# Designing a minibinder for a Pocillopora LRAT domain-containing protein

Target, an LRAT domain-containing protein from Pocillopora (possibly a single domain of it): MSRKSSSRKDIKGGGWKGELVFEPGISTSFYLTQGSLIEEMSEFNGIDEFEELEKIWLYKRPLKKGQLTQFILNHQFVVIRSKHWHWSIEKHCDKILLQRNKSCIMVREYEEGILRNTPVVEIKHGGSKGSMQDLIKFLYRKDELKKAYHWMEDNCKDLANRVFNEFVVEGSVGRSWHIW

Starting binder: GLDVSVELFPVEDDGEIEYYFLIDVEGDDFDAKPDLAEKLIDLFNENEDDVNSEESAEELKSEFFEAIKAQ

Predicted complex (target, then binder):
């Protein structure tokens, strides 16, 4: 039996918990709220250095019929390469998921330890600026954990595009070929 | 007008096949068309959530294009 319960997240909305779930790659998950996000920042960067960002990608994935709306025609998320790690950040109906791993494949092709059941297609990419501290501060200052998932007003693509646009180096954007 | 693409992906899970849809729409005023929104809500929720055959998937794709084209 496949793990249907872990793959049944409703992209249309409902169940927003106001949490960032951080999957650090080799230990148990961390559950962070707006209030704890800054206080727990050391878990993202290590003790003695900022984690500088280098490259950023915006990806999309297909959806099944029950997940489609007039505002959500595909699922979008961001992957970032930093000095020592790869990251993905993704808004779900109930939470923001942040994944870290040495392997890009583990953050791009996997969701909470489960291989994604659909292909991941690149929309665009670019050089990235700032640090993971800057990204976490951005999430805090923009109240991203207070923006409940809403299929029309604030869905997966909205977070993904806000992060991509904030952290991409202006003028460095490359695009993949779109199918027409 | 609107530029629309739809790509179909058969996905196997537990011996069953479900079709997924990669949909992209570009063009002016897509989000500002309230009649389209109502048609798409009906289209996406009209039948069972799962699309388990190529024939059903192609039918849904065609209905989606017709709904967009009518705008």
């Amino acid at each position: 039996m496949s793990r249907k319960s872990s793959s049944r997240k409703d992209i249309k909305g409902g169940g927003w918990k106001g949490e960032l779930v951080f999957e650090p790659g080799i230990s148990t998950s961390f559950y962070l709220t707006q209030g704890s996000l800054i206080e727990e920042m050391s878990e993202f960067n290590g003790i003695d250095e900022f984690e500088e960002l280098e490259k950023i990608w915006l990806y999309k994935r297909p959806l099944k019929k029950g997940q489609l709306t007039q505002f959500i025609l595909n699922h979008q998320f961001v992957v970032i390469r930093s000095k020592h790690w790869h990251w993905s950040i993704e808004k779900h109906c109930d939470k923001i998921l942040l994944q870290r791993n040495k392997s890009c494949i583990m953050v791009r092709e996997y969701e909470e330890g489960i291989l994604r059941n659909t292909p991941v297609v690149e929309i665009k990419h670019g050089g990235s600026k700032g640090s993971m501290q800057d990204l976490i501060k951005f999430l805090y200052r923009k109240d991203e954990l207070k923006k409940a998932y809403h299929w029309m007003e604030d869905n997966c693509k909205d977070l993904a595009n806000r992060v991509f646009n904030e952290f991409v180096v202006e003028g460095s954007v490359g695009r993949s070929w779109h199918i027409w | 007008g609107l530029d629309v693409s739809v790509e179909l992906f058969p996905v196997e899970d537990d011996g069953e096949i479900e079709y997924y849809f990669l949909i992209d729409v570009e063009g002016d005023d897509f989000d500002a068309k309230p009649d389209l929104a109502e048609k798409l809500i009906d289209l996406f929720n009209e039948n069972e959530d799962d699309v388990n055959s190529e024939e059903s998937a192609e039918e849904l794709k065609s209905e989606f294009f017709e709904a967009i084209k009518a705008q």

All structures and binding outcomes here are computational predictions, and none has been measured.

## The binder's helices and the loop between them

The first candidate carries F44A, and predicted affinity decreases. In the binder's first helix, F44 rests against target L68, T69 and L73. Alanine only grazes K65 and L68, and the binder shifts, making some new contacts but losing hydrogen bonds to target N117 and N74. The large ring probably helps seat the helix.

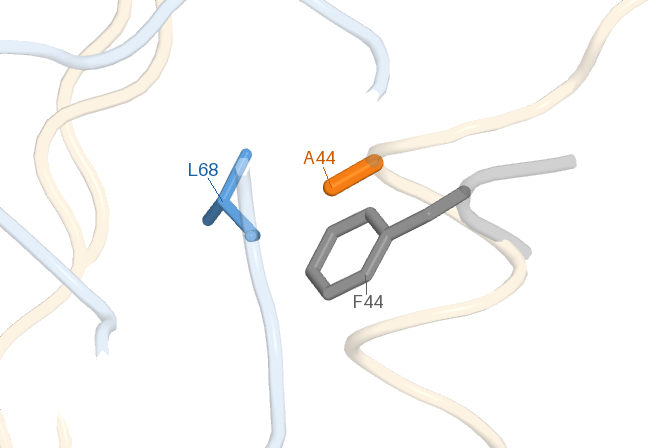
F44A near target L68, with the old binder overlaid on the new pose; the old side chain is gray, the new one orange and target residues blue. Only one of the repeated predictions is pictured each time, with dashes for its possible hydrogen bonds; some don't hold up in repeat predictions, and the text doesn't count them.

V51L, in the binder's loop, is expected to hurt a lot. The valine lies against target K65, and with leucine no reliable binding arrangement emerges. There may be little room for a longer branch.

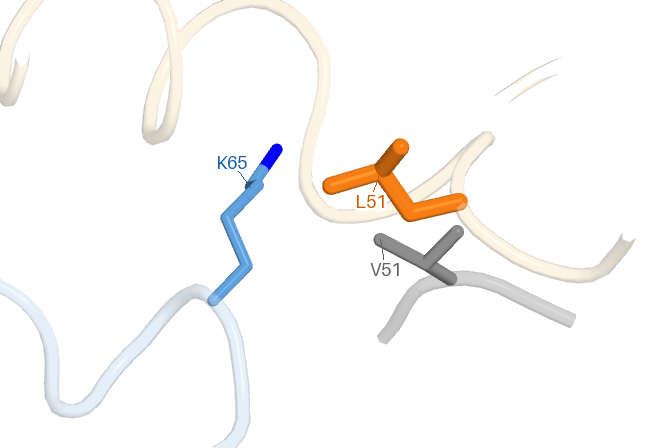
V51L near target K65, with the variant overlaid on the earlier pose.

Pairing D3Y with L60M leaves predicted affinity about the same. Position 3, on the binder's first strand, trades a glancing touch on target W180 for equally faint ones on H178 and I179. In the second helix, methionine meets target K65 as leucine does. The starting binder remains the best design so far.

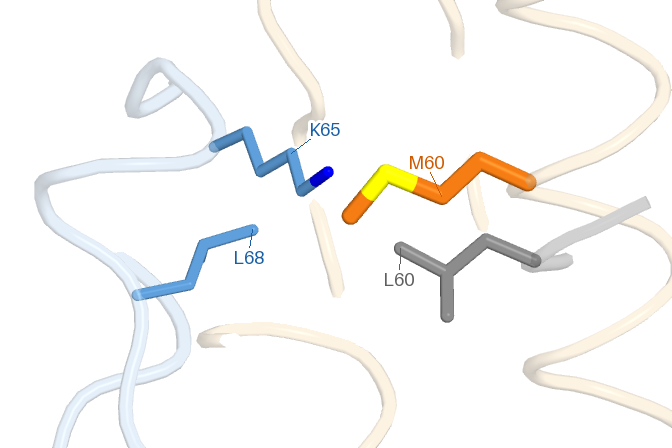
L60M with target K65 and L68.

With I23V and F44L, the binder is predicted to bind worse. Valine, on the second strand, preserves the contacts with target L68 and L73 and the backbone hydrogen bond to N74. L44 keeps L68 but loses T69 and L73. That points toward the missing ring, as with F44A, though neither replacement is tested alone.

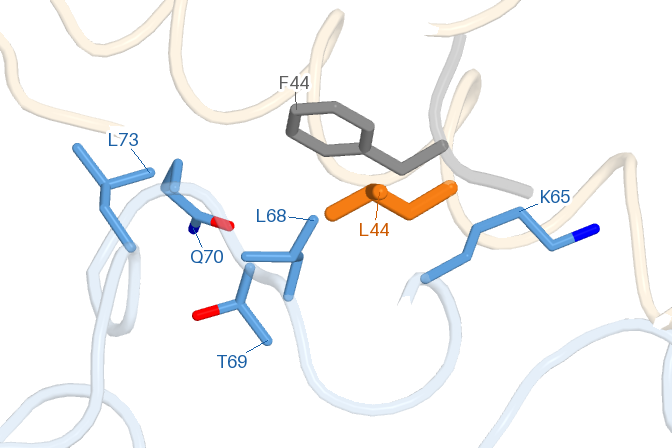
F44L with target K65, L68, T69, Q70 and L73.

I41V plus L43P lowers predicted affinity. Binder position 41 moves from target Q70 to T69, while position 43 only brushes K65 either way. The pose changes, and binder F21, L40 and F44 lose their contacts with L68, Q70 and T69, respectively. Proline may distort the first helix, but its effect cannot be separated from the valine's.

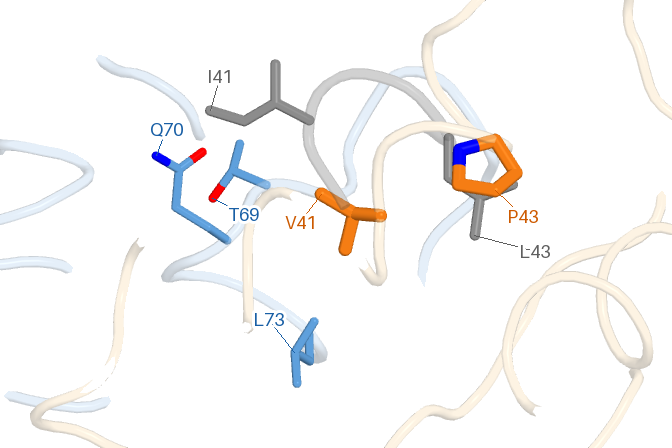
I41V and L43P near target T69, Q70 and L73, with the old binder overlaid on the new pose.

L43Y is predicted to bind far worse, with no dependable placement on the target. Since the leucine hardly reaches target K65, interface contacts do not explain this. It may matter more to the binder's own fold.

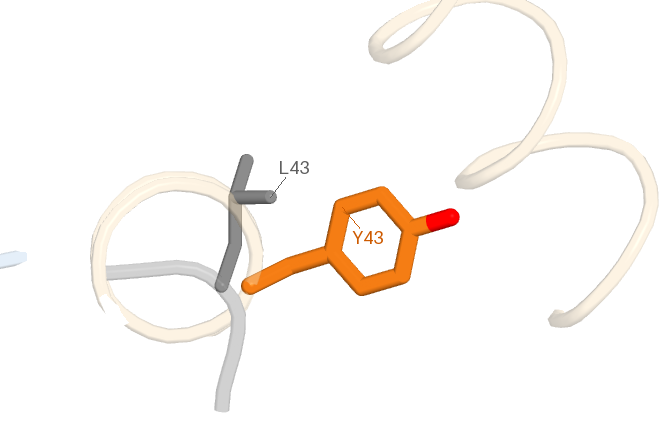
L43Y, with the variant overlaid on the earlier pose and no target residue close enough to draw.

## Along the binder's second strand

Y20W makes little difference to predicted affinity. Binder Y20 lies against target P62, L63, K64 and T118 and hydrogen-bonds to N117. Tryptophan covers the same patch and touches N117 without that bond, while backbone hydrogen bonds to L73 and Q70 appear elsewhere. Aromatic coverage seems to matter more than the hydroxyl. The replacement is not kept.

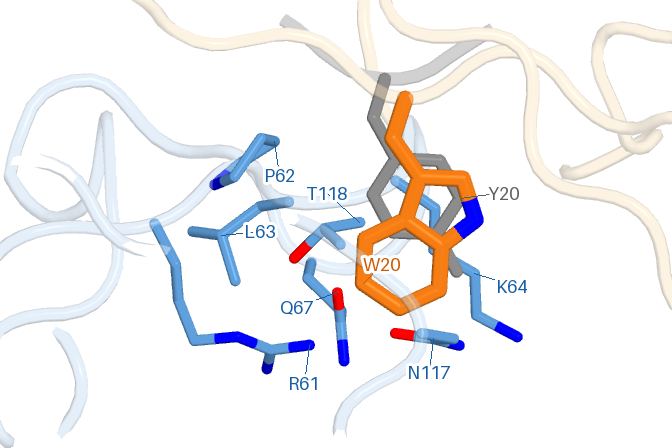
Y20W with target R61, P62, L63, K64, Q67, N117 and T118.

Predicted affinity falls with E18D. Binder E18 lies along target K64, and the shorter aspartate forms a salt bridge with it, but binder D24 loses its hydrogen bond to N74. A new charge pair, perhaps weakened by exposure to water, need not repay what is lost.

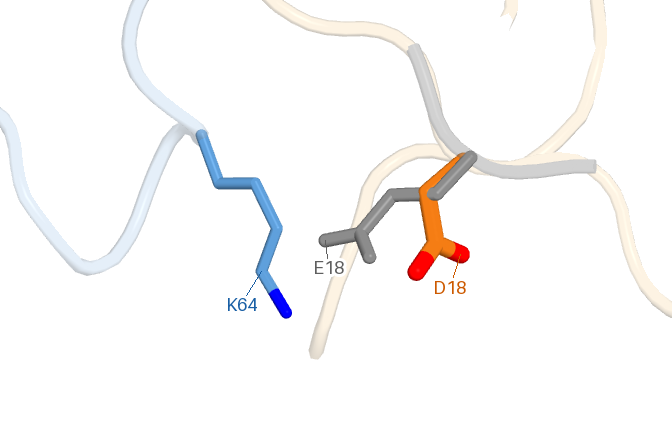
E18D with target K64.

E26Y is expected to hurt. The binder's glutamate has no lasting target contact, whereas tyrosine reaches I179 and W180. The added contacts leave the decline unexplained.

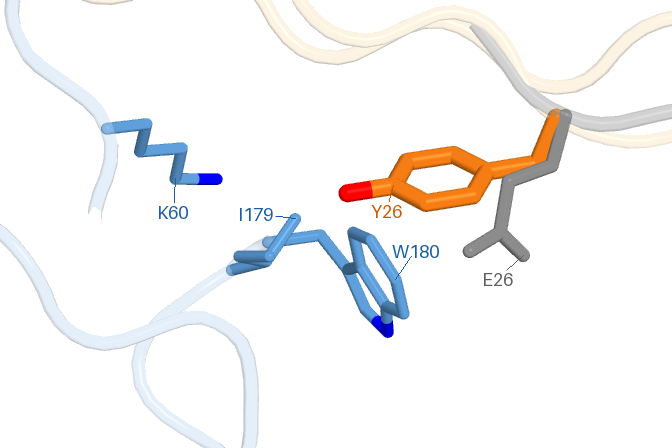
E26Y with target K60, I179 and W180.

## The loop and the strands

The next candidate, E48D, is predicted to bind better. Both acids only skim target K65 from the binder's loop. The visible gains lie elsewhere, with binder L22 meeting N74 and L36 meeting Q70, so the shorter side chain may act indirectly through the loop's shape. This becomes the best design so far, and later candidates carry D48.

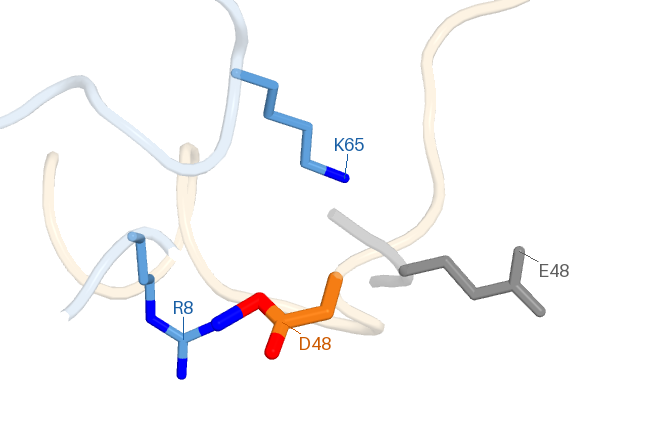
E48D with target R8 and K65.

Combining S5Q and I23S sharply reduces predicted affinity, leaving no convincing complex. Binder S5 has no stable target contact, but I23 sits against target L68 and L73. Putting a small polar serine on that hydrophobic patch is the likelier cause, although S5Q could contribute.

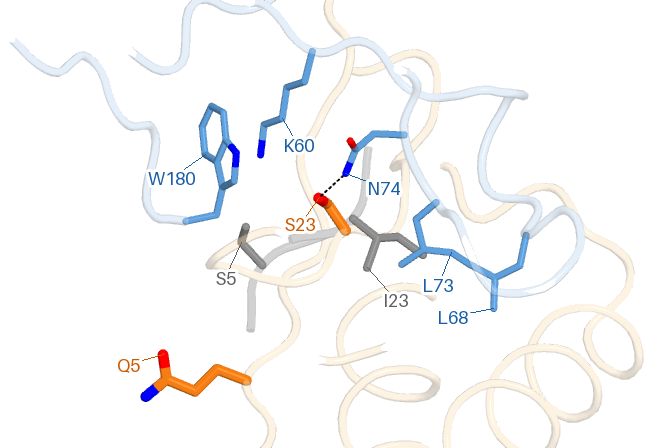
I23S and S5Q with target K60, L68, L73, N74 and W180.

For F64M, predicted affinity decreases. From the binder's second helix, F64 just reaches target L73, and methionine makes no consistent contact. Binder N47 gains a backbone hydrogen bond to K65, but F30 loses one to Q70, and L36 comes away from Q70 too. The ring may brace the surrounding binder structure.

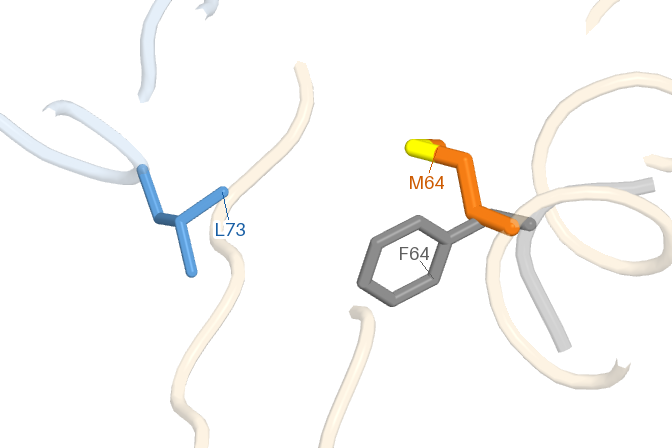
F64M with target L73.

F9L is expected to hurt badly, and the binder finds no well-defined pose. On its first strand, F9 contacts target P62 and P119. Aromatic faces pair well with proline rings, an interaction leucine probably cannot reproduce.

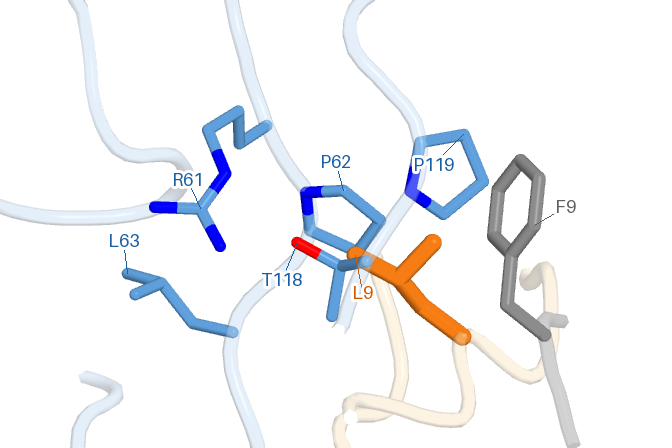
F9L near target R61, P62, L63, T118 and P119, with the variant overlaid on the earlier pose.

Together, E18D and F64N are predicted to bind much worse. Binder E18 and F64 meet target K64 and, lightly, L73, but the variant cannot be placed reliably. E18D is already unfavorable in the starting binder, and a polar asparagine at 64 may additionally disturb the fold.

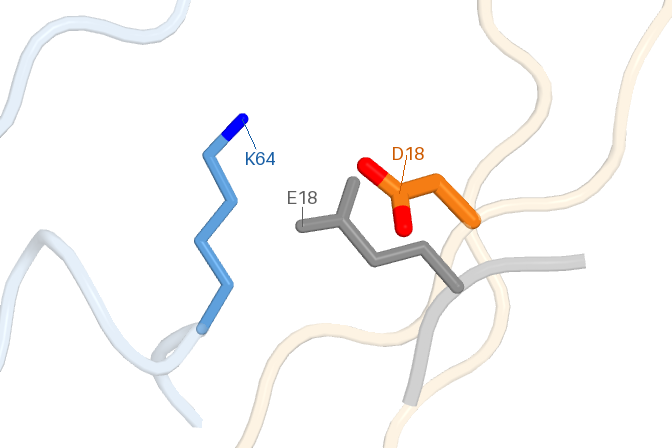
E18D near target K64, with the variant overlaid on the earlier pose.

## Around target K64, K65 and L68

E46L with L60H brings a large drop in predicted affinity. Binder E46 makes a backbone hydrogen bond to target K65, which disappears with leucine. H60 retains contact with K65 and adds a hydrogen bond. Removing an acid near lysine could be costly, as could placing a polar ring at a hydrophobic position; this pair cannot distinguish the two.

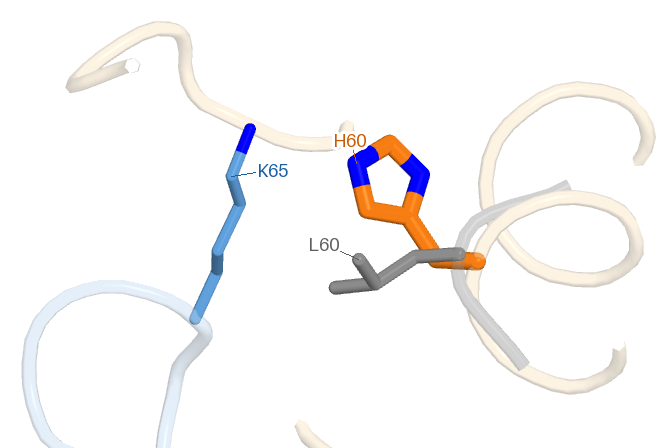
L60H with target K65.

Predicted affinity increases with Y20F and N45H. Binder F20 still covers target P62, L63, K64 and T118, without the hydrogen bond to N117. N45 only grazes K12, G66 and L68, whereas H45 settles against I11 and G66 and hydrogen-bonds to the L68 backbone. Binder I41 also gains R8 and N47 gains a hydrogen bond to K65, while L22 loses N74 and V121. Histidine's fuller contact is a plausible explanation, but neither replacement is isolated. Both are kept.

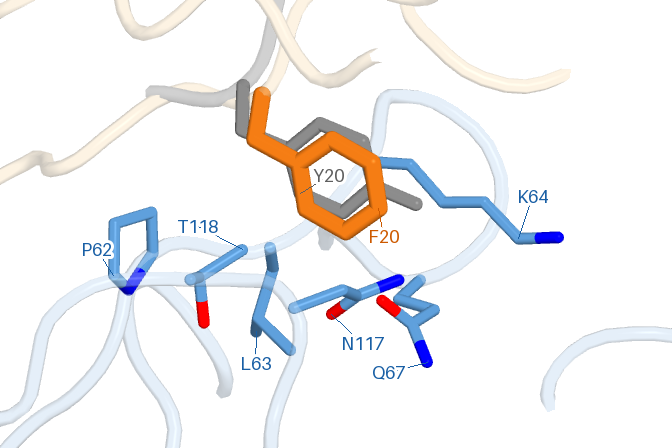
Y20F with target P62, L63, K64, Q67, N117 and T118.

## The whole interface

The best design overall carries Y20F, N45H and E48D. It has a confidently modelled interface and is predicted to bind far better than the starting binder.

Final binder: GLDVSVELFPVEDDGEIEYFFLIDVEGDDFDAKPDLAEKLIDLFHENDDDVNSEESAEELKSEFFEAIKAQ

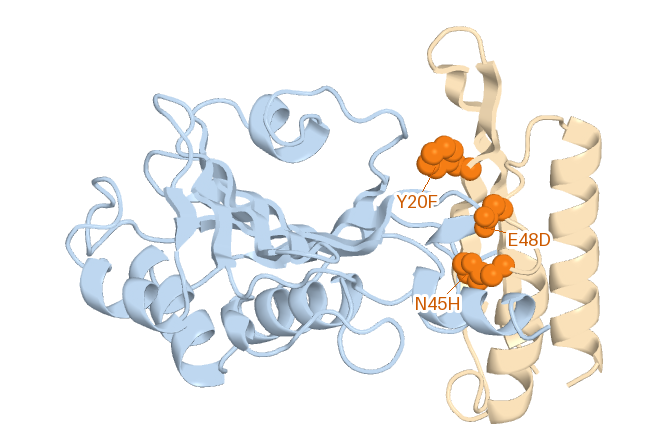
The final complex, with the target pale blue, the binder pale orange and side chains that differ from the start as orange spheres.

The predictions favor a binder strand running along the target, with F21 pairing backbone to backbone with target L63, I23 hydrogen-bonding through its backbone to N74, and D24 forming a salt bridge with K60. Around target P62, they favor aromatics: phenylalanine at binder position 9 and a ring at 20, where the hydroxyl appears dispensable. The target's L68, T69 and L73 patch appears to suit a branched hydrophobic residue at binder position 23 and phenylalanine at 44, with F64 nearby.

Near target K65, the predictions favor binder V51, D48 and a hydrophobic residue at 60. H45, in combination with F20, is favored beside target I11 and G66.

They argue against shrinking binder F9 or F44, replacing F64 or L43 with the residues tried, and lengthening V51 to leucine. An extra contact is not enough in itself: both the salt bridge from binder D18 and the new contacts from Y26 come with weaker predicted binding.